A tryptophan on a short stretch of helix marked one edge of the binding site on this IS4 family transposase from Pseudomonadota. Beside it ran a helical surface that was mostly hydrophobic at one end and rich in arginine at the other.

Target sequence: MLKEGCRVEQLQLADTERLQTALALYMVIAWRINRLMRLGRTLPDLPADLVFEPDEWRAAFILNKKPIPRQVPPFNTVLRLIAQRGGFLARKHDGEPGAKTIWLGLQEIAVFVEGARYARYARYARQLN

Starting minibinder, 74 residues in three helices: DKFDEEQGEEMAEIMEMLIEFAEENGFSPKIIDVLRKAKELQEDKSLTLEEYDRGFDKLMDEFFRLMKEAREEQ

Predicted complex (target, then binder):
Amino acid sequence: MLKEGCRVEQLQLADTERLQTALALYMVIAWRINRLMRLGRTLPDLPADLVFEPDEWRAAFILNKKPIPRQVPPFNTVLRLIAQRGGFLARKHDGEPGAKTIWLGLQEIAVFVEGARYARYARYARQLN
Amino acid sequence: DKFDEEQGEEMAEIMEMLIEFAEENGFSPKIIDVLRKAKELQEDKSLTLEEYDRGFDKLMDEFFRLMKEAREEQ
Repeated sequence: MLKEGCRVEQLQLADTERLQTALALYMVIAWRINRLMRLGRTLPDLPADLVFEPDEWRAAFILNKKPIPRQVPPFNTVLRLIAQRGGFLARKHDGEPGAKTIWLGLQEIAVFVEGARYARYARYARQLN
Repeated sequence: DKFDEEQGEEMAEIMEMLIEFAEENGFSPKIIDVLRKAKELQEDKSLTLEEYDRGFDKLMDEFFRLMKEAREEQ
């Protein structure tokens, strides 16, 4: 009786905290996506490392099965690769990626980067630069 | 600019999804009002990047303040 009551209350609190955390995360992601889209429109040639962490922009190349460049690539090159993970087709008439493809692409990048950090690949990925 | 118009519409759709998520999960009307203001900010095509960042920073500050108040009342 007491054991079940405590577990139910803990589960309810954890669900509330997870929902609040999820909403906060989605707000930050939405903010980042709009910034990325506005930046890509105005300054597409910025070096990618001014906008993305090294693990992020390298992951964009790895997940698209492209060799990681030796020089820091342009920001817009990385943004388009991220969006391709979210379904951006990158055809010649598709223009720049939209918010939905960037959103989905950023989620795949984040999963990949966290996986590489937990596995021994995090050290290995840094040495490949 | 057609790209600017499409960008605003896609961001508005994302914000509407977040508003629906918050409504379905019982978030307070004050939090939902912040999300609606954020949607308006996302839709405002006249903003520079700096104006957008400042506006969103203010809304995120209010959002976190409201979340903290909600936790303290529990």

All structures and binding effects below were predicted by a model, and experiments might show something different.

## Mutant 1: E10->Y + L35->D

Binder E10 lay against target G98 and hydrogen-bonded to the backbone of A99, while binder L35, in helix 2, touched target L23 and M27. The pair was computed to be unfavorable, and no reliable pose emerged. Losing the hydrogen bond or putting a charge against hydrophobic residues could each have been responsible.

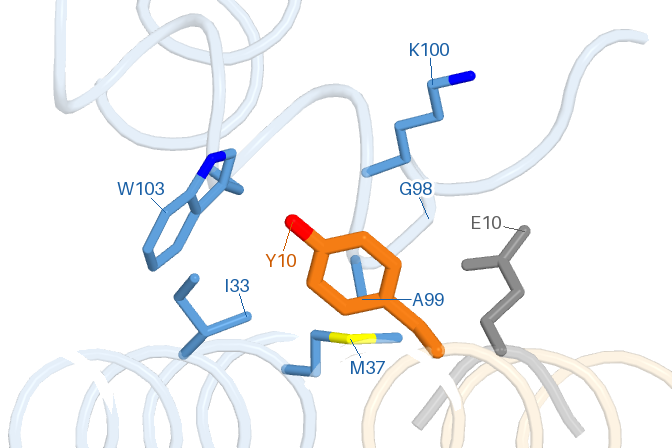
E10->Y near target G98, A99 and K100, with the old side chain gray, the new one orange and target residues blue. Dashes in these pictures mark polar contacts in a single prediction; the description keeps to bonds found in a majority of the models.

## Mutant 2: I14->F

In binder helix 1, I14 rested on target A99 and W103. Phenylalanine was computed to be neutral and was not kept. The ring touched target A30 and W103, while binder L18 lost target M27 and binder Q42 lost its hydrogen bond to target N34. The extra bulk apparently just redistributed the packing.

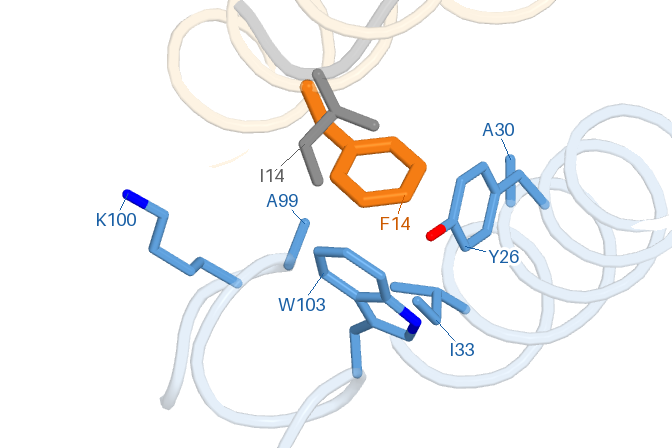
I14->F beside target A30, A99 and W103.

## Mutant 3: F64->A

Binder F64, in helix 3, touched target A24. Removing the ring made little computed difference, so the starting sequence remained the working design. Alanine had no lasting target contact and binder L18 lost target M27, suggesting that neither contact contributed much here.

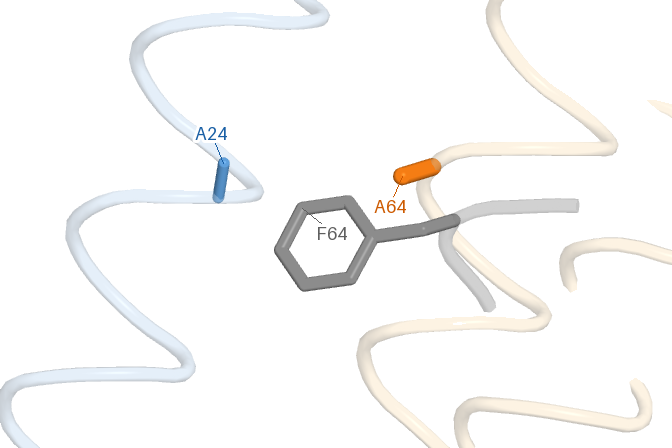
F64->A next to target A24.

## Mutant 4: L49->S

Early in binder helix 3, L49 leaned on target R35 and L39. Serine was computed to be strongly favorable and entered the working design.

S49 only grazed target R38, but contacts shifted elsewhere. Binder Q7 gained a hydrogen bond to the backbone of target N34, binder Y52 also bonded to N34, and binder M15 reached target M27. Meanwhile, binder Q42 left target N34 and binder L35 left target L23. A small polar residue near the arginines may have let the whole binder settle into a better position.

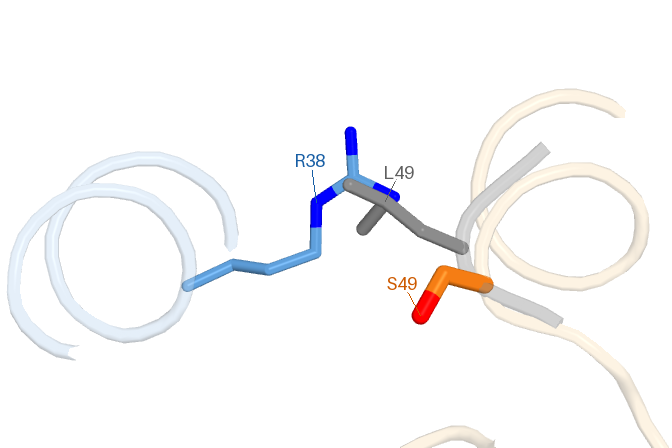
L49->S near target R38, with the old binder overlaid on the new pose.

## Mutant 5: F63->W + F64->M

In helix 3, binder F63 covered target L23, A24 and M27, and binder F64 now touched target A24 and V28. The computed effect was strongly unfavorable, with no dependable placement of the binder. Tryptophan may have been too large for that spot, although the methionine could not be excluded as a cause.

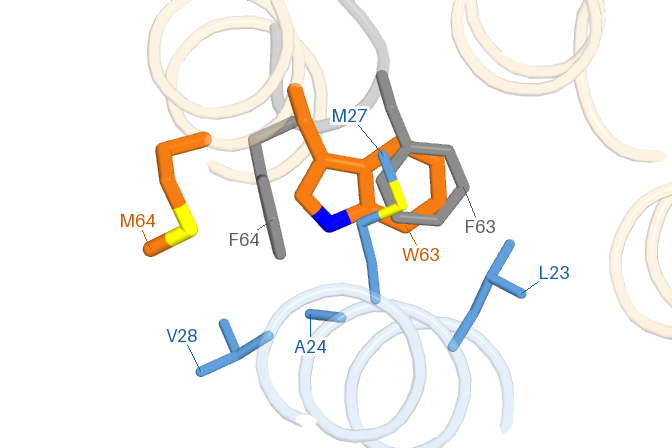
F63->W + F64->M against target L23, A24, M27 and V28.

## Mutant 6: A22->T + F27->K

Binder A22 brushed target L23, and binder F27, in the loop after helix 1, lay across target L19, Q20 and L23. This combination was computed to be unfavorable. Threonine kept the marginal contact, but lysine made no steady one, though binder Y52 gained target R38. Uncovering the target leucines seemed the likelier cost.

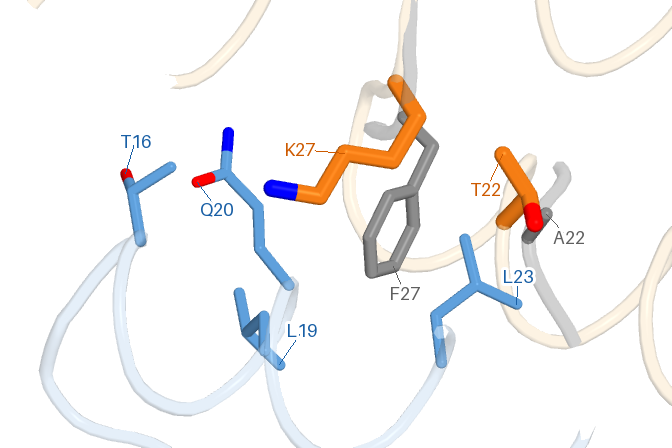
A22->T + F27->K near target T16, L19, Q20 and L23.

## Mutant 7: F21->G + F64->Y

Binder F21, in helix 1, sat on target L19, L23 and Y26, and binder F64 on target A24 and V28. Computed to be highly unfavorable, this mutant gave no trustworthy pose. Glycine removes side-chain packing and tends to destabilize helices, a plausible explanation, but its effect was not separated from the tyrosine's.

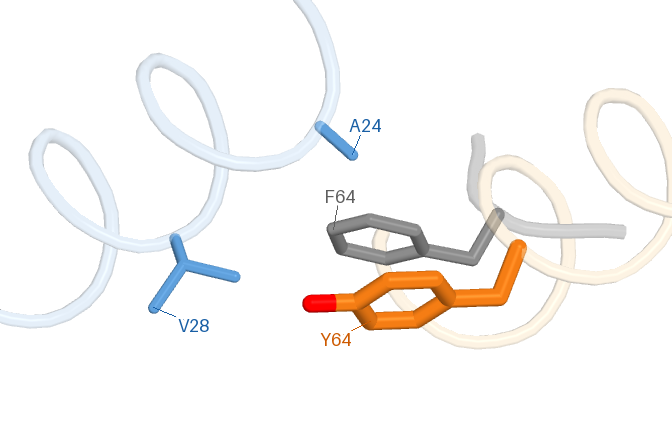
F64->Y beside target A24 and V28.

## Mutant 8: D53->W + F64->I

From helix 3, binder D53 formed salt bridges with target R35 and R38, while binder F64 met target A24 and V28. The substitutions were computed to be unfavorable together. Tryptophan lay against target N34, R35 and R38, isoleucine made no stable contact, and binder F56 picked up target M27. The new packing probably failed to repay the lost charge pairing.

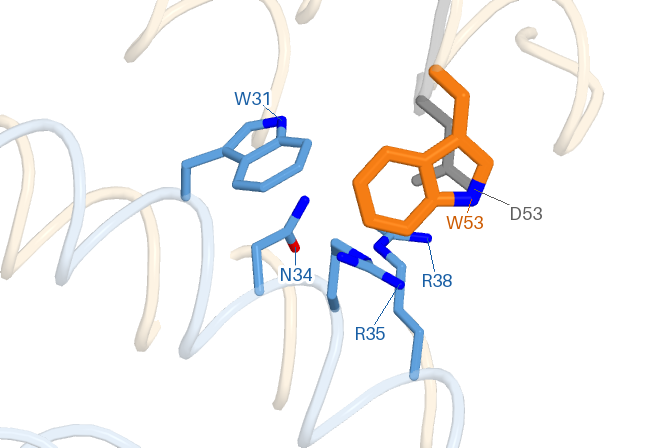
D53->W among target W31, N34, R35 and R38.

## Mutant 9: L18->F + F64->K

Binder L18, in helix 1, contacted target Y26 and M27, and binder F64 contacted target A24 and V28. The prediction was unfavorable. F18 additionally reached target A30 and W103, but K64 found no steady partner and, among other shifts, binder D53 lost its salt bridge to target R35. The larger ring may have displaced the helices, or lysine may have suited its nonpolar surroundings poorly.

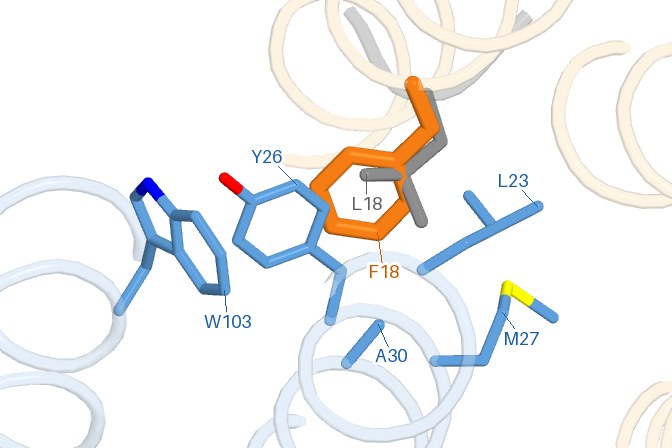
L18->F among target Y26, M27, A30 and W103.

## Mutant 10: F64->I

Here binder F64, the neighbor of target A24 and V28, changed alone. The substitution was computed to be neutral and was set aside. Isoleucine held no steady contact, while binder M11 gained target A99 and binder F56 gained target M27. This tolerance pointed to D53->W as the liability in mutant 8.

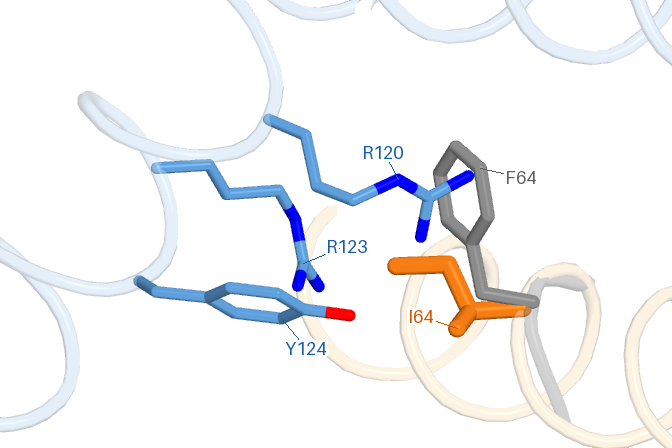
F64->I with target R120, R123 and Y124, the old binder superposed on the new pose.

## Mutant 11: F27->Y + Q74->N

Binder F27 covered target L19, Q20 and L23, and the binder's terminal Q74 touched target L13. Predicted binding was essentially unchanged, so neither substitution was kept. Tyrosine preserved the packing and hydrogen-bonded to the backbone of target L19 and Q20, while asparagine skimmed Q20. Binder S49 bonded to target R38, but binder E10 lost its bond to target A99 and binder M15 left target M27. Gains and losses may have canceled.

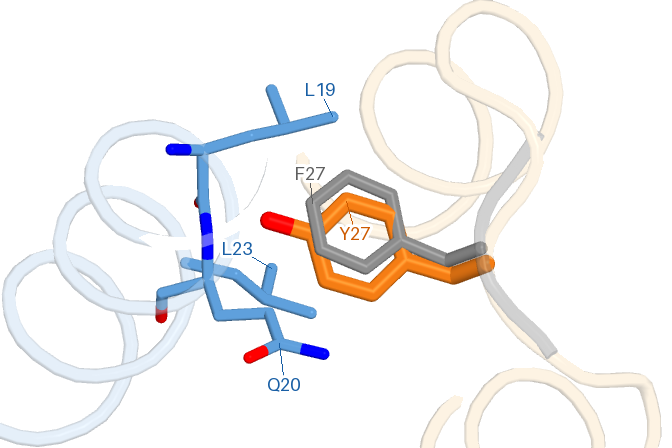
F27->Y against target L19, Q20 and L23.

## Mutant 12: F21->R + S49->T

Binder F21 rested on target L19, L23 and Y26, whereas binder S49 hardly reached target R38. The pair was computed to be very unfavorable, and the binder could not be placed reliably. As in mutant 7, removing the ring from a hydrophobic patch was a likely cause, though position 49 had also proved sensitive.

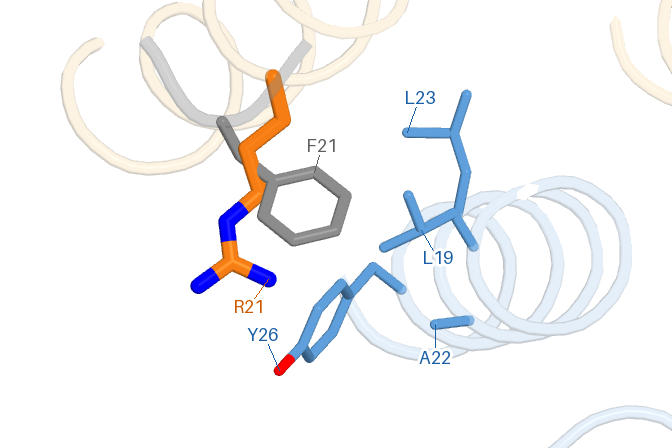
F21->R facing target L19, A22, L23 and Y26.

## Mutant 13: M11->L + L35->F

Binder M11, in helix 1, reached target A30, I33 and N34, and binder L35 touched target M27. The result was computed to be unfavorable. Leucine contacted target N34 and A99, and phenylalanine added target L23. Binder Q7 lost its hydrogen bonding to target N34, and binder D53 its salt bridge to target R35. Either branching at 11 or bulk at 35 could have disturbed these polar contacts.

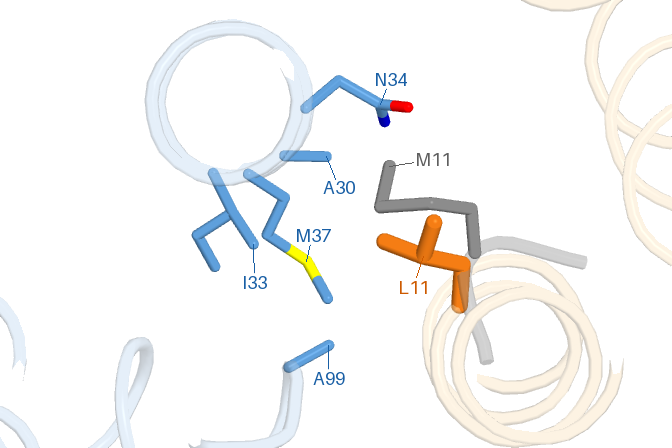
M11->L near target A30, I33, N34 and A99.

## Mutant 14: D4->P + E5->A

At the start of helix 1, binder D4 formed a salt bridge with target R41, while binder E5 had no regular target partner. The pair was computed to be favorable and joined the working design.

Proline still touched target R41, and alanine stayed off the interface. Binder M11 gained target A99, and binder Q7 lost its bond to the backbone of target N34. These contacts did not explain the gain, though proline often suits a helix's first turn and alanine favors helices.

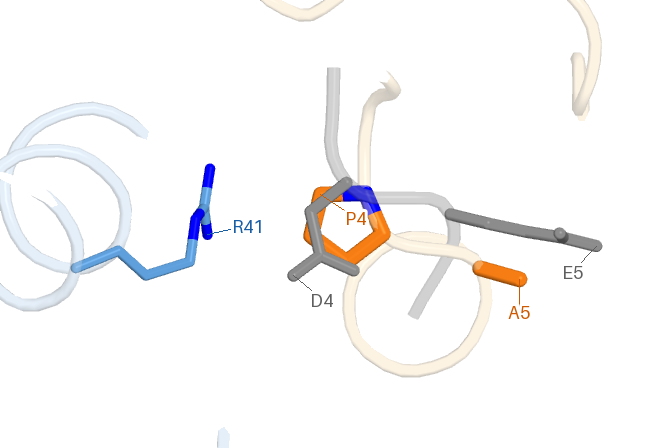
D4->P + E5->A beside target R41.

## Mutant 15: Q7->N + D53->F

Binder Q7 hydrogen-bonded to target N34 and R41 and touched M37. Binder D53 now bonded to target N34 and paired with R38. Replacing both was computed to be unfavorable. Asparagine retained only target M37, and phenylalanine lay on target N34 and R38. Shortening one side chain and removing the other's charge probably cost useful polar interactions.

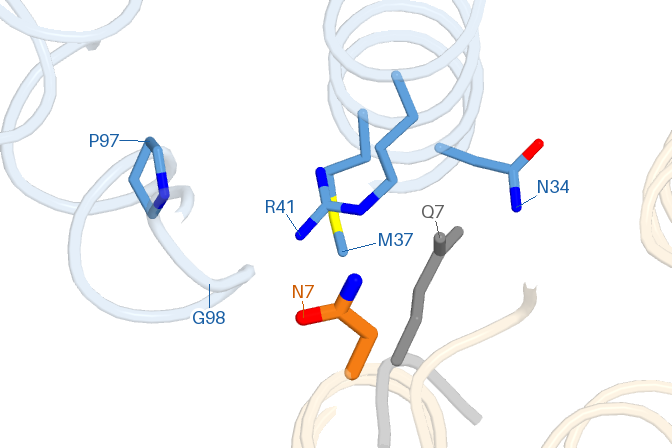
Q7->N near target N34, M37 and R41.

## Mutant 16: F27->I + F64->V

Binder F27 spanned target L19, Q20 and L23, and binder F64 spanned target A24 and V28. The computed effect was neutral, leaving the working design as it was. Isoleucine held only target L23, and valine had no persistent contact. Compared with lysine in mutant 6, this suggested that modest hydrophobic cover at 27 was enough.

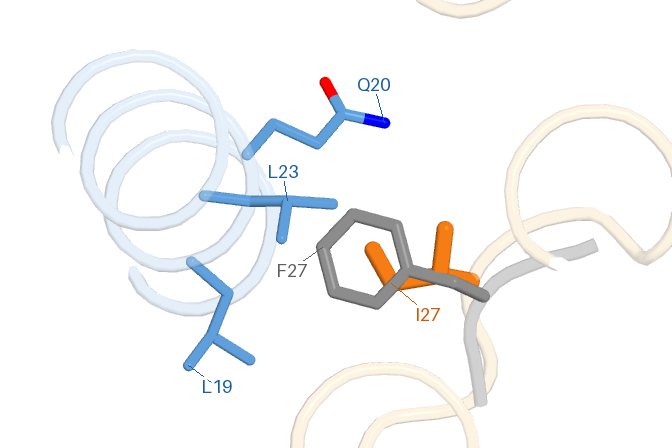
F27->I next to target L19, Q20 and L23.

## Mutant 17: D53->F

Binder D53, with its hydrogen bond to target N34 and salt bridge to R38, was replaced alone. This was computed to be unfavorable. The ring touched both residues but could make neither bond, while binder Q7 lost its bond to target N34 and binder F56 left target A30. Together with the tryptophan result, this implied a preference for a carboxylate over an aromatic ring.

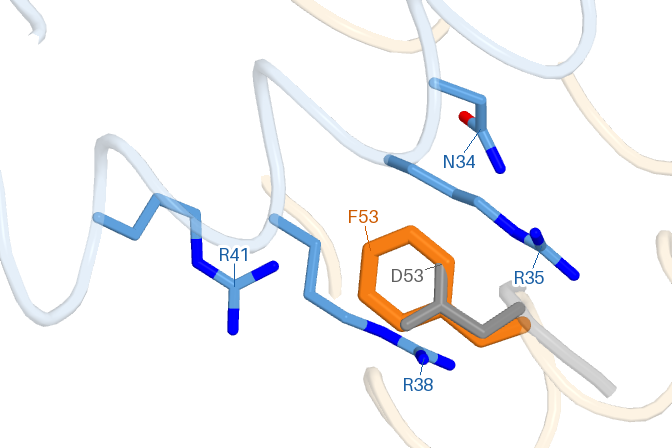
D53->F among target N34, R35, R38 and R41.

## Mutant 18: L18->I + L35->I

Binder L18 lay against target Y26, M27 and W103, and binder L35 against target M27. The isoleucines were computed to be favorable, and both were carried forward. I18 kept the same partners, I35 added target L23, and binder F21 gained target A22. Reshaping without adding bulk may have improved the fit, but neither substitution could be credited alone.

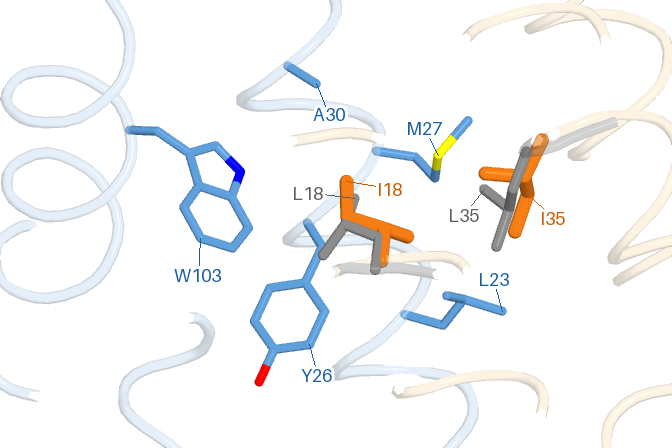
L18->I + L35->I around target L23, Y26, M27 and W103.

## Mutant 19: E10->G + R71->Y

Binder E10 lay along target G98, A99 and K100, hydrogen-bonding to the backbone of the latter two. Binder R71, late in helix 3, just reached target Q20. The mutant was computed to be unfavorable. Glycine scarcely met target A99, and tyrosine touched target E17. Despite some gains elsewhere, binder Q7 lost its bonds to target N34 and R41, and binder I18 left target W103. Loss of the glutamate's backbone anchoring would fit both this result and mutant 1.

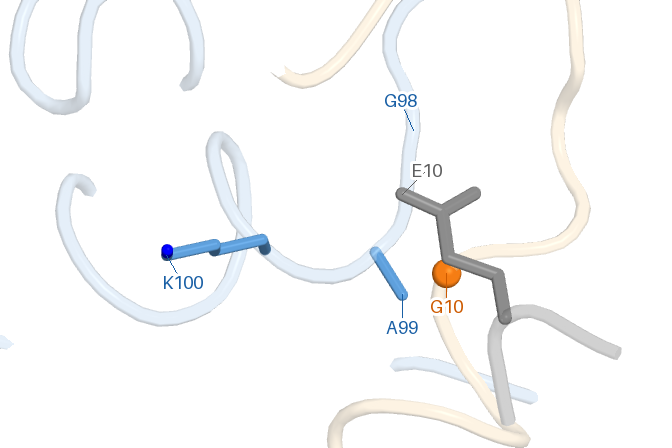
E10->G beside target G98, A99 and K100.

The best design came from mutant 18 and carried D4->P + E5->A + L18->I + L35->I + L49->S. Its binding was computed to be far more favorable than the starting design's, with a confidently predicted interface.

Final sequence: DKFPAEQGEEMAEIMEMIIEFAEENGFSPKIIDVIRKAKELQEDKSLTSEEYDRGFDKLMDEFFRLMKEAREEQ

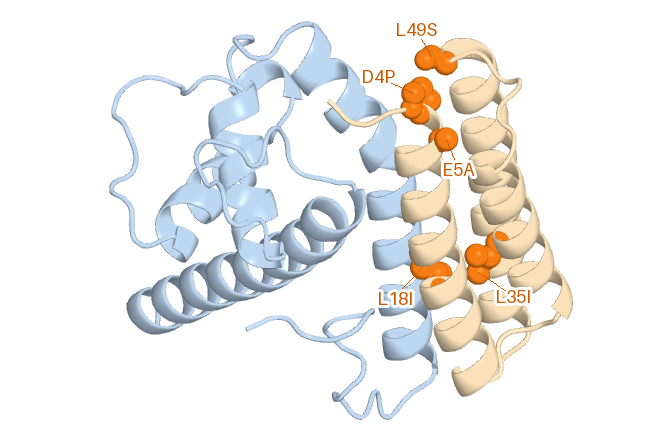
The final complex, with the target pale blue, the binder pale orange and side chains that differ from the start as orange spheres.

Overall, the predictions favored a closely fitted hydrophobic center. Binder I14, I18, F21, I35 and F63 covered target L19, L23, Y26, M27 and W103, with isoleucines at 18 and 35 preferred as a pair. Binder position 27 accepted phenylalanine, tyrosine or isoleucine, and 64 tolerated smaller nonpolar residues.

Around that center, they favored polar side chains: binder E10 at the backbone of target A99 and K100, binder Q7 at target N34 and R41, and an acidic binder D53 at target R35 and R38. Serine in place of leucine at binder 49 gave the largest predicted gain.

The predictions argued against aromatics at binder 53 and, on the weaker evidence of paired substitutions, against removing F21 or E10, putting charge on the hydrophobic patch, or enlarging positions 18, 35 and 63.